Mutating an antibody against a DNA methyltransferase

The target is methylated-DNA--[protein]-cysteine S-methyltransferase from Armatimonadota, possibly a single domain of it.

Target (residues written without a prefix): MDELWELVKKIPRGRVAAYGALGAALSRPVSGYLVGRMMANCPPDVPWWRVVDRHGKMVVAKRDPVAAETQRRRLENEKTEMADEDTVSPSAFIDPDLL

Starting antibody (heavy chain H: and light chain L:, each numbered sequentially): VH: EVQLVESGGGLVQPGRSLRLSCAASGFTFSSYIMHWVRQAPGKGLEWVSGITTSGGKTDYADSVKGRFTISRDNAKNSLYLQMNSLRAEDTALYYCAKSGPDDGDEPSGISYWGQGTLVTVSS VL: DIQMTQSPSSLSASVGDRVTITCRASQSILEDLNWFQHKPGKAPKLLIYGANKLESGVPSRFSGSGSGTDFTLTISSLQPEDFATYYCQQSLYPFPLTFGQGTKLEIK

Structure prediction before any mutation:
Amino acid sequence: MDELWELVKKIPRGRVAAYGALGAALSRPVSGYLVGRMMANCPPDVPWWRVVDRHGKMVVAKRDPVAAETQRRRLENEKTEMADEDTVSPSAFIDPDLL
Amino acid sequence: EVQLVESGGGLVQPGRSLRLSCAASGFTFSSYIMHWVRQAPGKGLEWVSGITTSGGKTDYADSVKGRFTISRDNAKNSLYLQMNSLRAEDTALYYCAKSGPDDGDEPSGISYWGQGTLVTVSS
Amino acid sequence: DIQMTQSPSSLSASVGDRVTITCRASQSILEDLNWFQHKPGKAPKLLIYGANKLESGVPSRFSGSGSGTDFTLTISSLQPEDFATYYCQQSLYPFPLTFGQGTKLEIK
Repeated sequence: MDELWELVKKIPRGRVAAYGALGAALSRPVSGYLVGRMMANCPPDVPWWRVVDRHGKMVVAKRDPVAAETQRRRLENEKTEMADEDTVSPSAFIDPDLL
Repeated sequence: EVQLVESGGGLVQPGRSLRLSCAASGFTFSSYIMHWVRQAPGKGLEWVSGITTSGGKTDYADSVKGRFTISRDNAKNSLYLQMNSLRAEDTALYYCAKSGPDDGDEPSGISYWGQGTLVTVSS
Repeated sequence: DIQMTQSPSSLSASVGDRVTITCRASQSILEDLNWFQHKPGKAPKLLIYGANKLESGVPSRFSGSGSGTDFTLTISSLQPEDFATYYCQQSLYPFPLTFGQGTKLEIK
């Protein structure tokens, strides 16, 4: 069982977590850089769209605009609070250490 | 303007205790992993301890495990290091250090260091 | 734990020289490596993060390269203010963070 995937699955609908916060919450902490590399190959049942940078930006937009649009659409479908069109509101963040 | 201001260093006899504090400002303290790093005279940098954002996980270098305790008070924007059973080899400049944002594109590891507080353990 | 080995331990160079410092990790750390400059009486200063990304406010004569286990810091034209000790740090695992032993850069 991959601890990261189980942690991401615990992010509630309509909420998000930052890469670095997820890495810090693992039993052996890792960098958010490594979390990002792992997320690129996440299983299909993992809600990857609930992971954003600490500023609420969709980091994947820099490399894959289609994936970024999918992420935006899925967050909107979950009624995730947005600060603007491309930015998740600070109010939507959860601390994975508390999951 | 990130600021990290360490205090609590001084001259202390072996076997005694000392508590270091670090007052943080200019960033959201509760959102960052924090570290203590030390440098003994004539030596390189040595990681001493780290603490996660909530304080739920801590870890220590083997040389200090069982003697030192890291803690944080996120309401007071403060990091602490309780140092018990001090030894001469604990003599060092102790730095408070802040992680980077760690969001893939931004620095991970240490992004900012305080100026340090000197601990001298001598009879 | 990941061991970081820097080379050389010390280096003498003249203003204007090109300087290269290397760092080797005991296992792959991807690109998750930082370089710091440390001058006596001052806090260490972040120069390079993510192996090759220049921290804001750091002169462009500093550059970093490498991935996996082998990394290099380069100063393209040494300036008087660059005489310092340089440390690499793996940042893939925050507990423990591990540092190279340092490279002292001295004026020839």

All structures and binding effects here are model predictions, not experimental findings.

1. What does L:D32V do to the starting design? It is predicted to destabilize the complex. In CDR-L1, aspartate hydrogen-bonds to target S31 and rests against Y33. Valine keeps only the Y33 contact, and may be too short to repay the lost bond with packing. The starting design remains the incumbent.

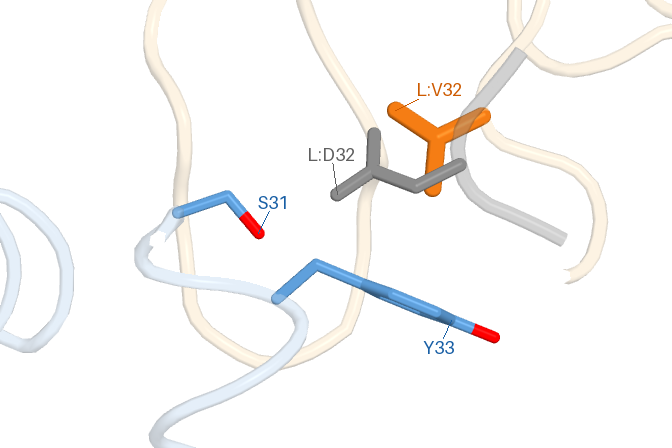
L:D32V beside S31 and Y33, with the old side chain gray, the new one orange and target residues blue. The close-ups each come from a single predicted structure, whose polar contacts are dashed; the description keeps to bonds found in a majority of the models.

2. How do H:S54T, H:G104Y, L:K53N and L:F95I fare together? The modelled interface improves, and this mutant becomes the incumbent. In CDR-H3, glycine only grazes G32 and Y33, whereas tyrosine lies against Y19, G36 and V59 and hydrogen-bonds to R63. H:T54 retains the bond to D97, L:I95 still meets P29, and L:N53 stays clear of the target. The added aromatic surface is a plausible cause, but no mutant isolates it.

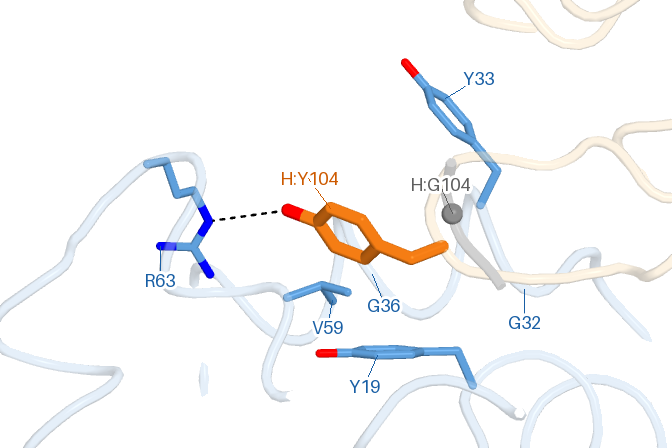
H:G104Y with Y19, G32, Y33, G36, V59 and R63.

3. What about H:D102M, also in CDR-H3? The predicted effect is negative. Aspartate hydrogen-bonds to the backbone of G32; methionine does so only through its own main chain. Nearby, H:Y104 loses its bond to R63. A short polar side chain probably suits this exposed backbone better.

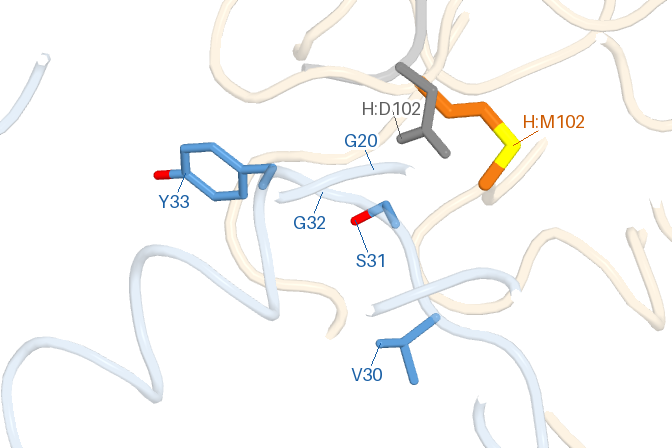
H:D102M with G20, V30, S31, G32 and Y33.

4. And if H:D105E lengthens another acid in that loop? The modelled interface deteriorates. Both acids form a salt bridge with K62, and glutamate adds packing against it. Elsewhere, R54 trades a hydrogen bond with H:P101 for one with H:Y32. These contacts offer no clear explanation.

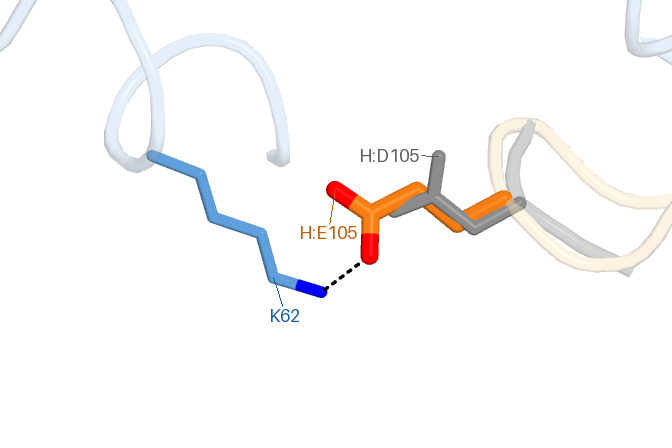
H:D105E beside K62.

5. What follows from H:D103N? This mutation is predicted to destabilize the complex. Aspartate sits against D53 and R54 and bonds to the R54 backbone, despite sharing D53's charge. Asparagine keeps these contacts and adds a hydrogen bond to D53, so the loss is unexplained by contacts alone. Perhaps the negative charge is useful beside R54.

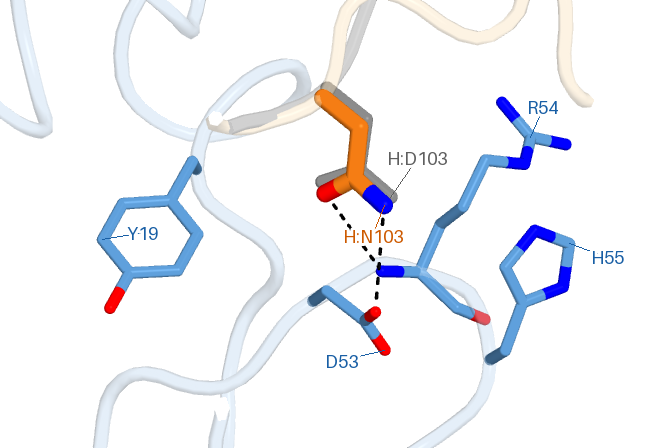
H:D103N with Y19, D53, R54 and H55.

6. Does H:D103Q behave any differently? Its predicted effect is negative too. Glutamine leaves D53 and R54 for Y33, while H:P101 lets go of R54 and H:D105 loses its salt bridge to K62. The longer side chain seems to change how the whole loop sits.

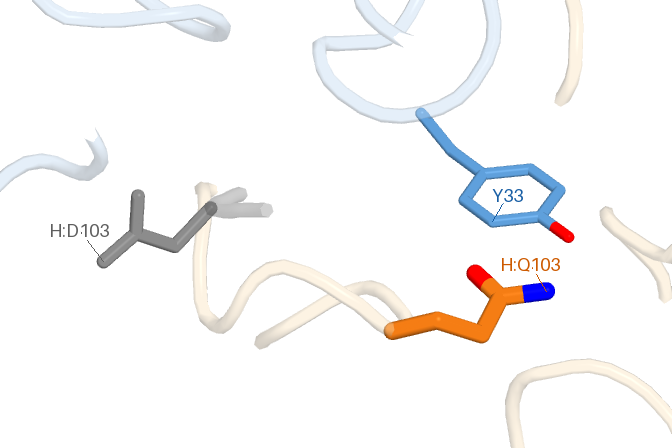
H:D103Q near Y33, with the old binder laid onto the new pose.

7. What happens with H:P101Y, H:D102Q, H:D105R and L:P94Y combined? The modelled interface deteriorates sharply. H:Y101 abandons R54 for G20 and A21, and H:Q102 shifts from G32 to Y33. H:R105 puts a positive charge beside K62, where there was a salt bridge. L:Y94 gains a backbone bond to P29. Charge repulsion is a likely contributor, though the blame cannot be divided.

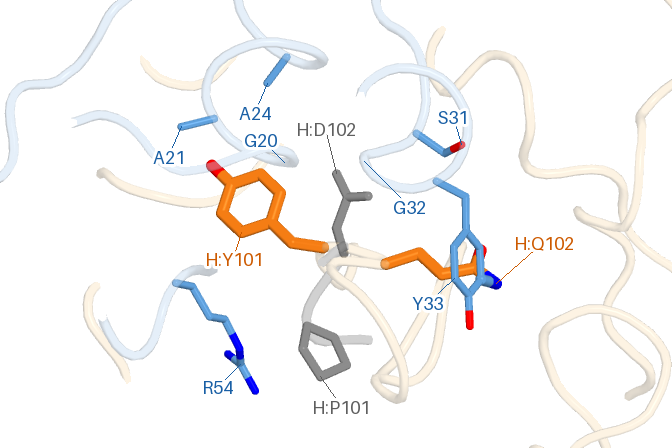
H:D102Q and H:P101Y with G20, A21, A24, S31, G32, Y33 and R54.

8. How does L:P94L fare by itself? It is predicted to stabilize the complex, and it joins the incumbent. In CDR-L3, proline touches P29 and V30. Leucine also reaches A24 and S31 and forms a backbone hydrogen bond with P29, something proline, lacking an amide hydrogen, cannot donate. Elsewhere, H:E106 gains a salt bridge to R54 and a hydrogen bond to H55. Both the freed amide and the wider packing probably help.

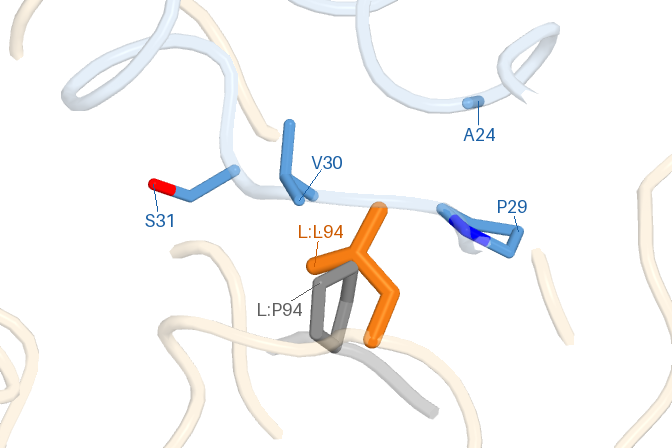
L:P94L with A24, P29, V30 and S31.

9. What comes of H:I33T, H:D102E, L:E31Q and L:L92G? Together their predicted effect is negative. L:Q31 loses glutamate's salt bridge to R37 and hydrogen bond to Y33. L:G92 preserves the backbone bond to S31 but has no side chain to cover L34. H:E102 holds G32 only through its main chain, and H:T33 gives up a faint touch on A24. Several of these losses could matter.

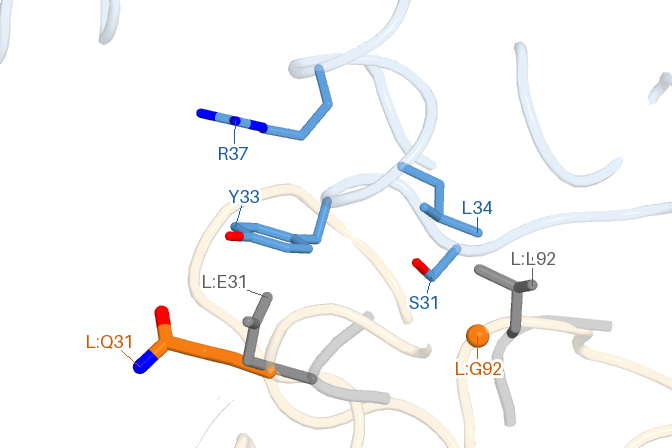
L:L92G and L:E31Q with S31, Y33, L34 and R37.

10. Where do H:K57L, H:D102K, H:D103L and L:L92W lead? The modelled interface deteriorates severely, and the antibody can no longer be placed reliably. The old residues supplied a salt bridge to D97, backbone-directed bonds to A25, G32 and R54, and packing on L34. Replacing so many polar anchors may be the problem, but the new contacts are unknown.

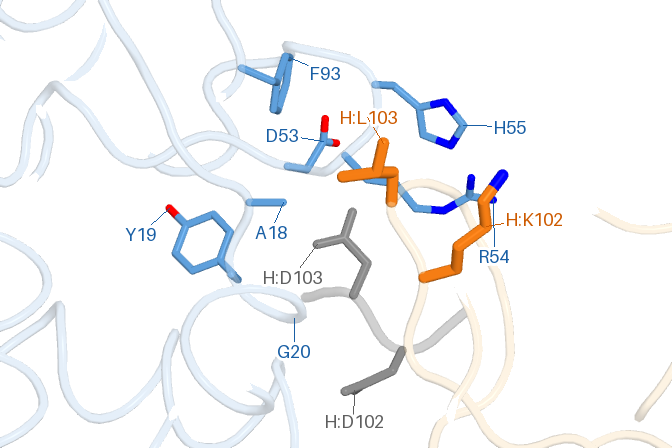
H:D103L and H:D102K laid onto the earlier design's pose, with A18, Y19, G20, D53, R54, H55 and F93.

11. Does H:S108V make a difference? Yes, it is predicted to destabilize the complex. This CDR-H3 serine rests against S31, while valine makes no lasting contact. H:E106 also loses H55, and L:L94 loses A24. The branched side chain may disturb the neighboring loops.

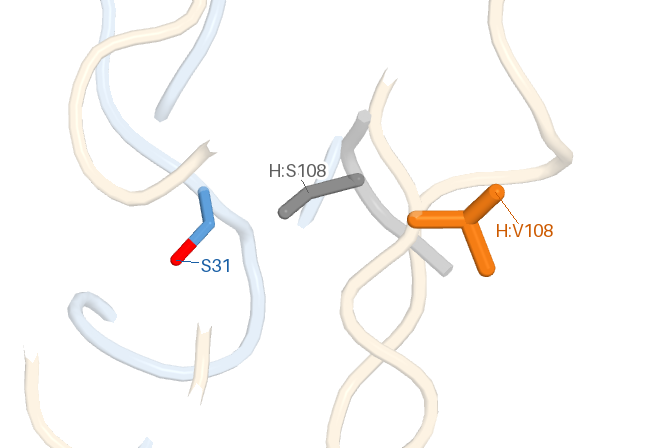
H:S108V near S31.

12. How about H:I33L, L:L30S, L:L92R and L:Y93F? The prediction is negative. Leucine at L:30 covers Y33, L34 and R37, whereas serine only brushes Y33 and R37. L:R92 and L:F93 keep their predecessors' contacts, and H:L33 loses a marginal one with A24. Reduced packing at L:30 is a reasonable suspect, though untested alone.

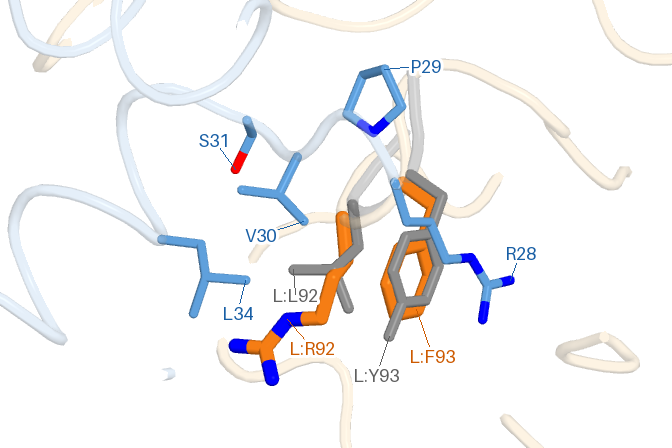
L:L92R and L:Y93F with R28, P29, V30, S31 and L34.

13. What does L:D32L bring? The modelled interface improves, making this mutant the incumbent. Leucine gives up aspartate's hydrogen bond to S31 but packs against both S31 and Y33. The gain comes despite lost bonds from H:T54 to D97 and H:Y104 to R63. Valine, tried on the starting design, reached only Y33, so reach may matter as much as hydrophobicity.

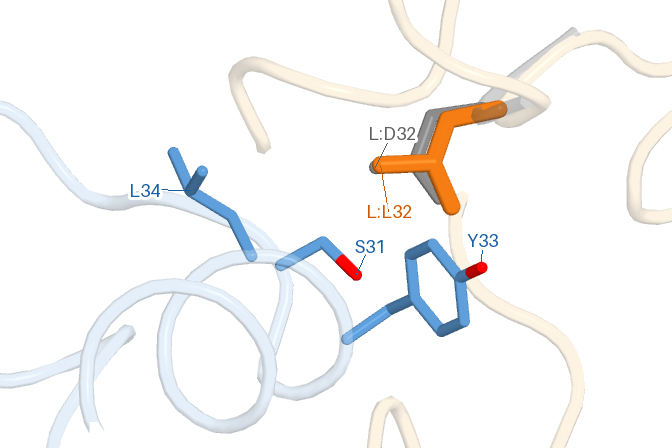
L:D32L with S31, Y33 and L34.

14. Does L:N52D, in CDR-L2, change anything? The predicted effect is neutral, and the incumbent stays. Neither residue holds a contact with the target, which fits the result, although L:L30 slips off L34.

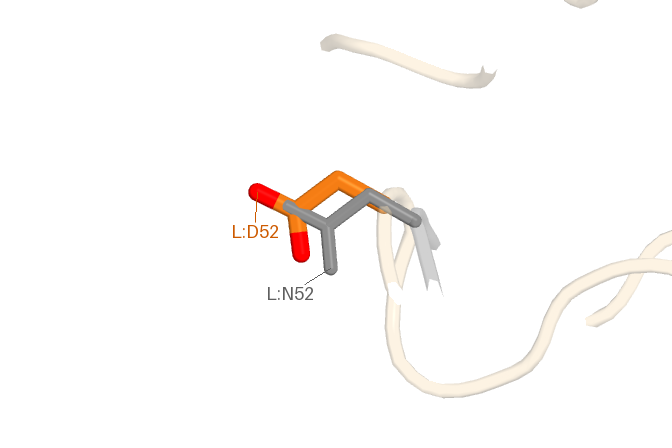
L:N52D, with no target residue close enough to draw.

15. What is the effect of H:D102N, H:Y104V, H:E106T and L:E31D? They are predicted to destabilize the complex greatly, so the incumbent stands. H:V104 keeps Y19 and V59 but misses Y33 and G36. H:T106 loses R54 and H55, and L:D31, though still acidic, no longer bridges to R37. H:N102 keeps G32 and exchanges S31 for G20. Shorter side chains probably cost reach at several sites.

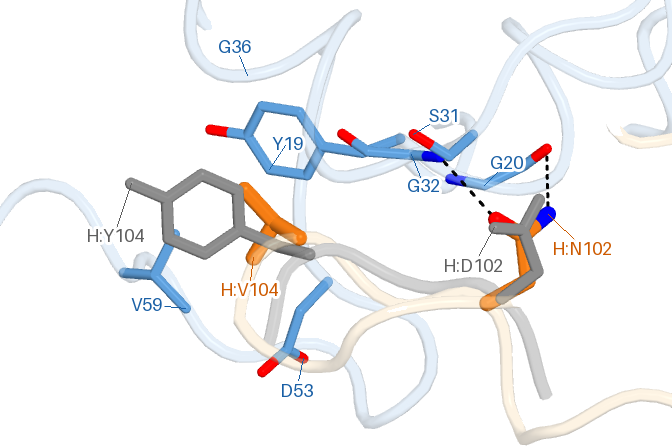
H:Y104V and H:D102N with Y19, G20, S31, G32, G36, D53 and V59.

The best design is mutant 13, carrying H:S54T, H:G104Y, L:D32L, L:K53N, L:P94L and L:F95I. Its interface is confidently modelled and is predicted to be far better than the starting one.

Final sequence: VH: EVQLVESGGGLVQPGRSLRLSCAASGFTFSSYIMHWVRQAPGKGLEWVSGITTTGGKTDYADSVKGRFTISRDNAKNSLYLQMNSLRAEDTALYYCAKSGPDDYDEPSGISYWGQGTLVTVSS VL: DIQMTQSPSSLSASVGDRVTITCRASQSILELLNWFQHKPGKAPKLLIYGANNLESGVPSRFSGSGSGTDFTLTISSLQPEDFATYYCQQSLYLIPLTFGQGTKLEIK

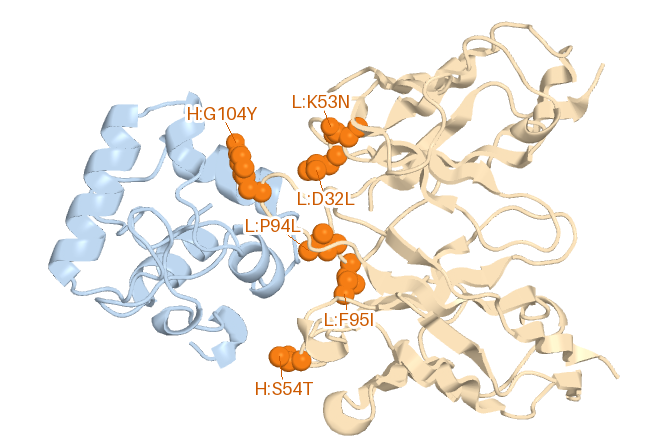
The final complex, with the target pale blue, the binder pale orange and side chains that differ from the start as orange spheres.

So what does this target want? The predictions favor hydrophobic coverage of the stretch from P29 to L34, with leucines at L:32 and L:94, the latter also offering a backbone bond to P29. On evidence from combined mutations only, they favor leucines at L:30 and L:92 and a large aromatic at H:104 against Y19, Y33, G36 and V59.

Around that packing, the favored design keeps aspartates at H:102 and H:103 for bonds to the target backbone, and a small serine at H:108. It pairs H:D105 with K62, H:E106 with R54, L:E31 with R37 and H:K57 with D97. The predictions argue against resizing or neutralizing the acids, placing a positive charge beside K62, or shrinking the side chains that supply the packing.